# Fitting a minibinder to the helices and loops of a lysozyme

A protein surface that mixes greasy side chains with charged ones sets a binder two tasks: shield the hydrophobic groups from water, and find partners for any polar groups buried along the way. This site on an alphaproteobacterial lysozyme posed both, with an exposed loop rich in aromatic and aliphatic residues lying beside helices studded with charge.

The target sequence: MISEKGLDLIKKYEGFSPLEYICAAGRRTIGYGHCLEAGEEYPAGISEKFAEELLAKDLKSAEKAVDYAVKVPLSAVQREALVSFAFNVGAGNFKRSLLLRLLNEGGYDEVPDQLMRWIYANGSICAGLMRRRKAEAELFASEDKKRRRK

The starting design, a 93-residue minibinder: MTEIERIKEKFENDEKLTEKEQLILLKDVFENVPGSSKPMSAKEVIDKFEEAFKYAPLYKNFKSDKEKKEYEKIQDKLYEKFIKKLRKTLKKQ

Computed backbone of the complex, before any changes:
Amino acid sequence: MISEKGLDLIKKYEGFSPLEYICAAGRRTIGYGHCLEAGEEYPAGISEKFAEELLAKDLKSAEKAVDYAVKVPLSAVQREALVSFAFNVGAGNFKRSLLLRLLNEGGYDEVPDQLMRWIYANGSICAGLMRRRKAEAELFASEDKKRRRK
Amino acid sequence: MTEIERIKEKFENDEKLTEKEQLILLKDVFENVPGSSKPMSAKEVIDKFEEAFKYAPLYKNFKSDKEKKEYEKIQDKLYEKFIKKLRKTLKKQ
């Protein structure tokens, strides 16, 4: 379970919509980036609290990916930065990433740089992705066990 | 306003960047990574970008493995084109 601070980061970059909209990928979307499945409808919209419940369920795969694939200690903020990343790019891409391999070798200092490389989609560099990666990188770099002892 | 500041404003407003502008932006981004890093040449930026990343998926759900593979094949081609354009732009410098 991620903290309120980690949830707030994800909510900021997913954005809240009380009504259905079409995302950049052409998918029916509501709340905090929840993709509607066939037959799922909210004609009167949803509350932010219900959207948070949907987001929490949608995040479980990303949380599992981070918890099972990362083999080195993570601070709470480091874990939450990686959960936000894995949620956005998908658990499969996270598991195959050079980021994960370097991190598992103890390369915590490599992670912010590796995050910043995930700013390309569908033919171009994306401003929204860049803003999100920078926030995730800043969060990851803000605390680690070495910094906290100083 | 400096050139990088103009490019950043343009980028933040979702205006399309030229390949030269994209290379300038990428260099600035990777030289200013949180937690600090050393100055990097444009070649180093492109090399590291290519090494680490394929593409970010535009959506997470596919109807079938066939649809997923088709999507990934298209994105691989777009990414290869993108990298080639950046390297061509680098040579013009």

A script chose the swaps, making each trial on the incumbent, the best binder up to that point. All structures and changes in binding here were predicted, and none was measured.

## The first helix and the long loop

Trial 1 combined F11L and A52G. F11, in the binder's first helix, lay against target I125, C126, A127 and M130. A52, in the long loop between its third and fourth helices, touched target R117. The predicted effect was favorable for binding, and the pair was carried forward.

L11 kept the same neighbors except C126, while G52 only grazed target L98 and R117. Among other shifts, the backbone of binder E51 gained a hydrogen bond to R117, and binder V29 replaced F49 against target I119. Glycine may have let the loop settle differently, but neither swap could be credited alone.

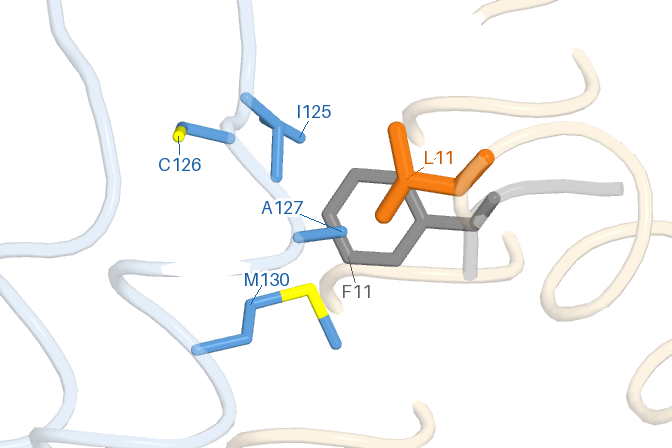
F11L beside target I125, C126, A127 and M130, with the old side chain gray, the new one orange and target residues blue. The close-ups each come from a single predicted structure, whose polar contacts are dashed; the text goes by what most predictions agree on, which may be fewer bonds.

Trial 2 made A56S in the long loop, where alanine touched target L129 and shared a backbone-to-backbone hydrogen bond with target Y120. This binder was predicted to bind about as strongly as the incumbent, which stayed. Serine kept the bond but lost L129, and binder K60 gained a hydrogen bond to the backbone of target F87. A main-chain bond can form with either side chain, which probably explained the tolerance.

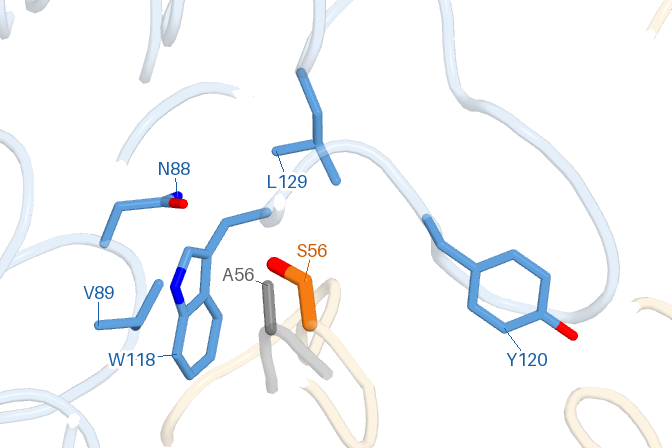
A56S with target N88, V89, W118, Y120 and L129.

Trial 3, L58M, changed a loop leucine resting on target A121 and N122. The prediction: essentially no change in binding, so leucine remained. Methionine held those contacts and also reached target A25, suggesting that either hydrophobic side chain covered this patch adequately.

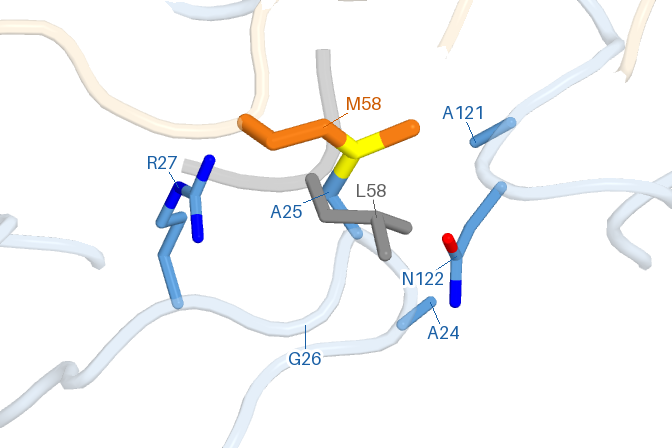
L58M with target residues including A25, A121 and N122.

## The helices around the target's exposed loop

Trial 4 introduced L25R in the second helix, where leucine sat against target I125 and M130. With the incumbent as the baseline, the swap sharply lowered predicted affinity and was dropped. The variant could not be placed reliably on the target. A likely cause was the cost of pulling a charged group out of water onto a hydrophobic patch.

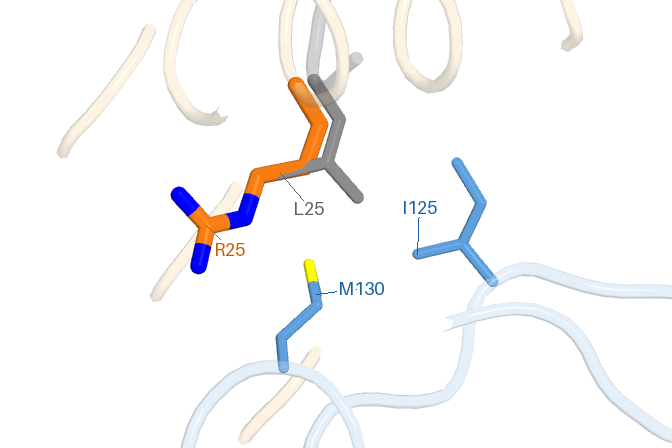
L25R beside target I125 and M130.

Trial 5 made L78M in the fourth helix. The leucine touched target N122 and G123, and its backbone hydrogen-bonded to target Y120. With L78M, the binder was expected to bind about as tightly, and the incumbent stood. Methionine lost G123 but preserved the N122 contact and the bond, which may have been the parts that mattered.

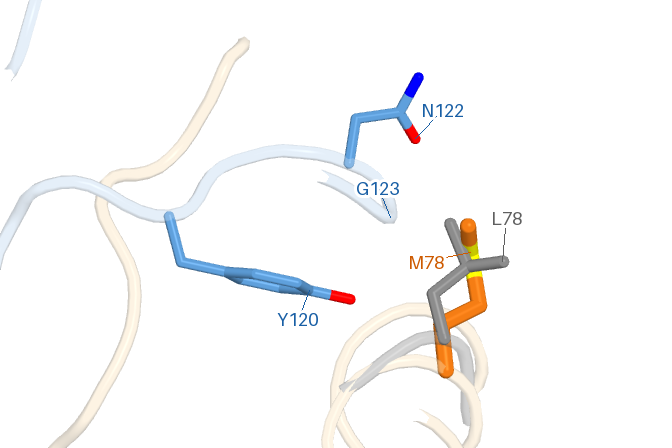
L78M with target Y120, N122 and G123.

Trial 6, E67K, reversed a charge in the same helix, at a glutamate with no consistent target contact. The computed effect was strongly unfavorable for binding, and the swap was discarded. No dependable bound arrangement emerged, and direct contacts did not explain why. Longer-range electrostatics or interactions within the binder might have been involved.

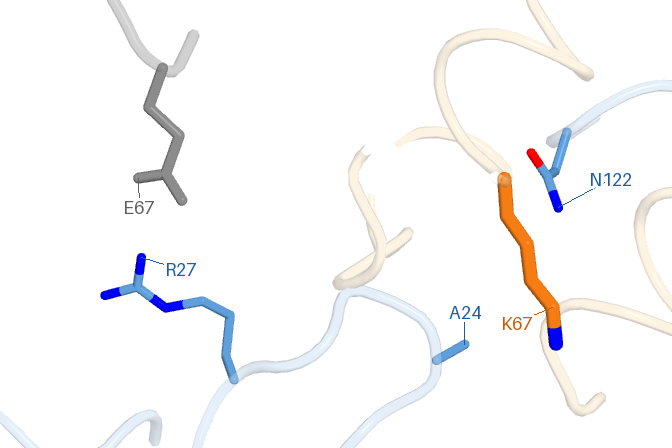
E67K laid onto the earlier design's pose, with target A24, R27 and N122.

Trial 7 put L26P into the second helix, replacing a leucine that leaned on target I125. This binder was predicted to bind far more weakly than the incumbent and was set aside. Its position on the target was uncertain. Proline lacks the backbone NH that a helix uses for hydrogen bonding, so it plausibly distorted the helix besides removing a hydrophobic contact.

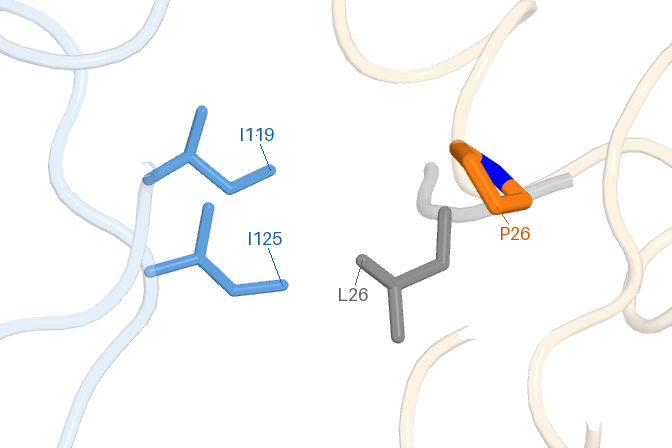
L26P superimposed on the earlier design's pose, with target I119 and I125.

Trial 8 returned to the first helix with L11A, shortening the leucine that met target I125, A127 and M130. The modelled result was no real change in binding, and L11 stayed. Alanine only brushed A127, while binder Q22 traded its packing against I125 for a hydrogen bond to that residue's backbone. The bond may have compensated, or bulk at position 11 may simply have mattered little.

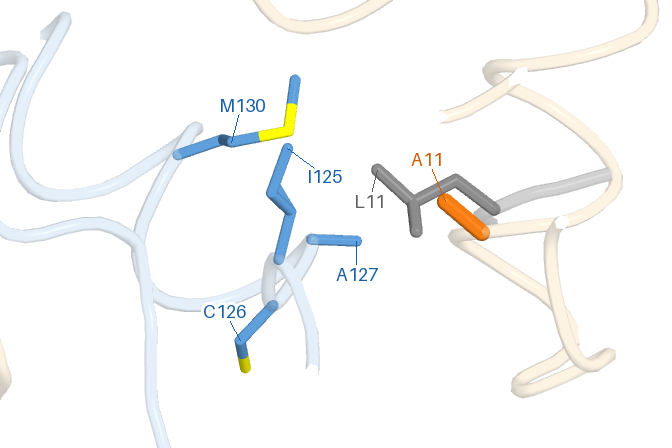
L11A with target I125, C126, A127 and M130.

## The connecting loops and the third helix

Trial 9 made Y59I in the long loop, where tyrosine contacted target A25. The swap kept predicted affinity near the incumbent's baseline and was not adopted. Isoleucine touched both A25 and target R27, and the backbone of binder N61 gained a hydrogen bond to R27. The aromatic ring therefore seemed dispensable.

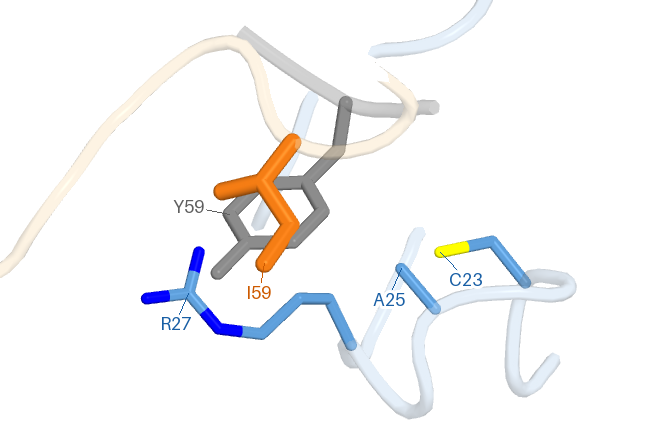
Y59I with target C23, A25 and R27.

Trial 10 paired V33P with K60R. V33, in the loop after the second helix, nestled against target P112, D113 and M116, while K60 in the long loop formed a salt bridge with target E14. With both swaps, the binder was expected to bind much less tightly, and neither was kept. There was no trustworthy complex to inspect. Proline could have constrained its loop, or arginine's broader tip could have fitted poorly, but the trial could not separate the two.

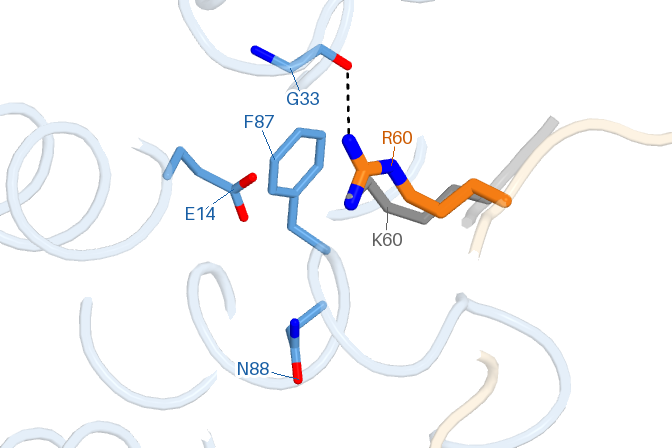
K60R with target E14, G33, F87 and N88.

Trial 11 made K48R in the third helix. The lysine formed a salt bridge with target D113 and sat near the like charge of target R117, to which its backbone was hydrogen-bonded. The predicted effect was roughly neutral for binding, so lysine stayed. Arginine preserved all of this and added packing against R117. Keeping the positive charge probably left attraction and repulsion in much the same balance.

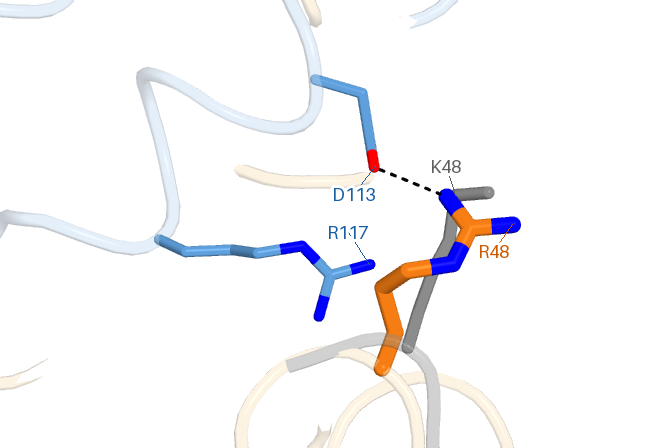
K48R beside target D113 and R117.

Trial 12, V33A, trimmed the loop valine that lay against target P112, D113 and M116. This binder was computed to bind more weakly than the incumbent, and valine was retained. Alanine made only glancing contact with D113 and M116, and binder F30 also lost its hold on M116. Valine's branched side chain apparently both filled this spot and supported the neighboring packing.

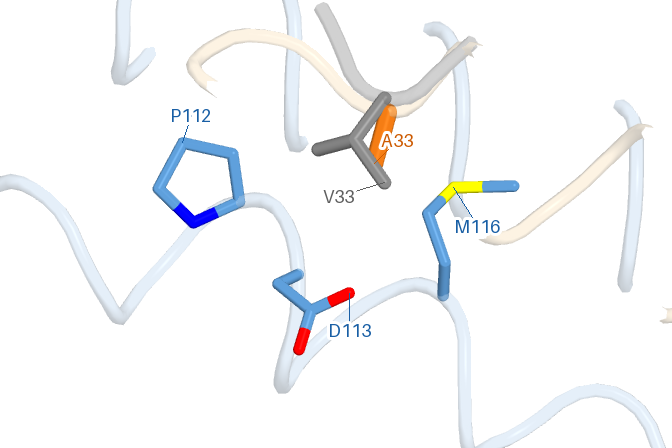
V33A with target P112, D113 and M116.

## Along the target's tryptophan-bearing loop

Trial 13 made F53G in the binder's long loop, removing a ring that rested on target R117, W118 and Y120. The prediction: a better binder, which became the incumbent. Glycine scarcely reached R117 and W118, and binder Q22 stopped packing against target I125, so the contacts did not account for the gain. Perhaps the ring had crowded the loop, or glycine allowed a more relaxed backbone.

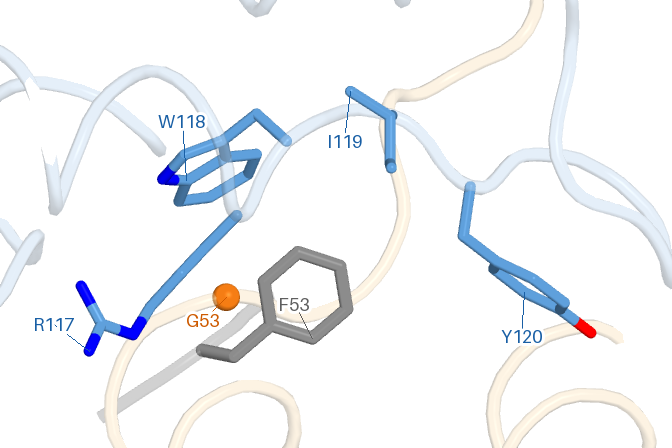
F53G with target R117, W118, I119 and Y120.

Trial 14 introduced Q75I in the fourth helix, where glutamine hydrogen-bonded to target N122. Relative to the incumbent, the swap greatly lowered predicted affinity and was rejected. How the variant would sit on the target was unresolved. Isoleucine's side chain cannot hydrogen-bond, so it may have deprived N122 of a partner while fitting awkwardly in a polar spot.

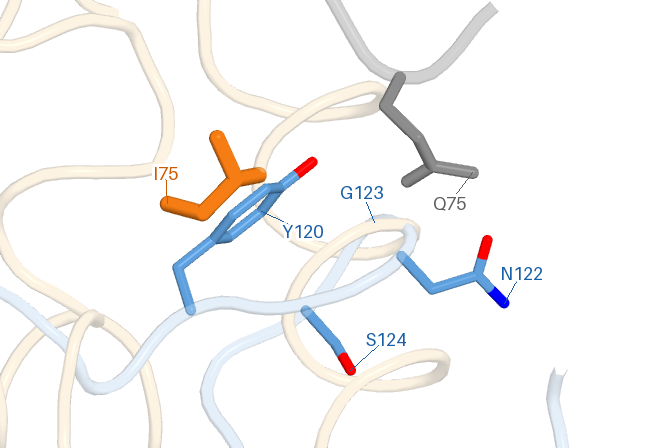
Q75I overlaid on the earlier design's pose, with target Y120, N122, G123 and S124.

Trial 15 made K54Q in the long loop, at a lysine that only skimmed target R117 and Y120. With K54Q, the binder was expected to bind more tightly, and the swap was kept. Glutamine hydrogen-bonded to the backbone of target N93 and L98 and lay against target S97 and W118. Its neutral amide can both donate and accept hydrogen bonds, which likely suited this spot better than a positive charge near R117.

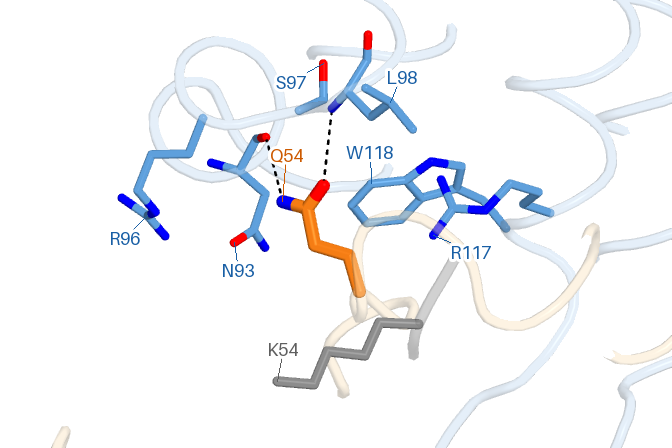
K54Q with target N93, R96, S97, L98, R117 and W118.

## The whole interface

The best design overall carried F11L, A52G, F53G and K54Q. It was predicted to bind far better than the start, and its interface was modelled with confidence.

Its sequence: MTEIERIKEKLENDEKLTEKEQLILLKDVFENVPGSSKPMSAKEVIDKFEEGGQYAPLYKNFKSDKEKKEYEKIQDKLYEKFIKKLRKTLKKQ

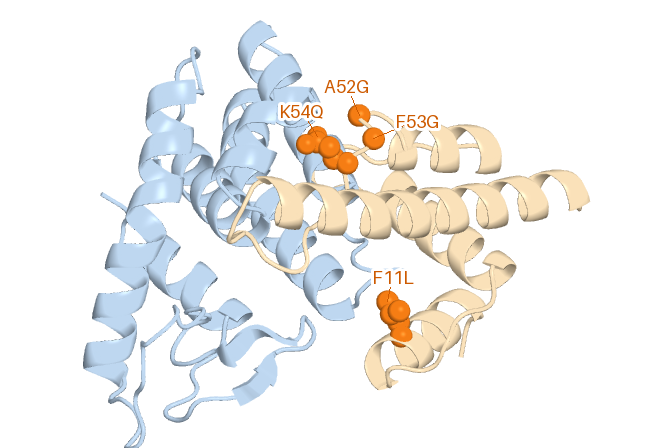
The final complex, with the target pale blue, the binder pale orange and the side chains that differ from the start as orange spheres.

The predictions favored hydrophobic cover for target M116, I119, I125 and M130, supplied largely by binder L25, L26, V29 and F30. Binder V33 extended that cover toward target P112, and F82 lay against target Y120 and I125. Of these binder positions, only 25, 26 and 33 were tested, so the case for the others rested on the structure.

Around this core, the predictions favored well-placed hydrogen bonds. Target Y120 was held by the binder's backbone at 56, 78 and 79, and target R117 by its backbone at 48, 49 and 51. Glutamine was preferred at binder position 54, facing target backbone, and at 75, facing target N122. Glycine suited binder position 53 and possibly 52, while positions 11, 48, 56, 58, 59 and 78 tolerated the alternatives tried.

The predictions argued against a positive charge at binder position 25, proline within the second helix, a smaller side chain at 33, a hydrophobic replacement at 75, the V33P and K60R pair, and charge reversal at 67. Added contact alone was no guarantee of a predicted gain: the favored binder combined a well-packed hydrophobic helix with a less bulky long loop whose polar groups found partners.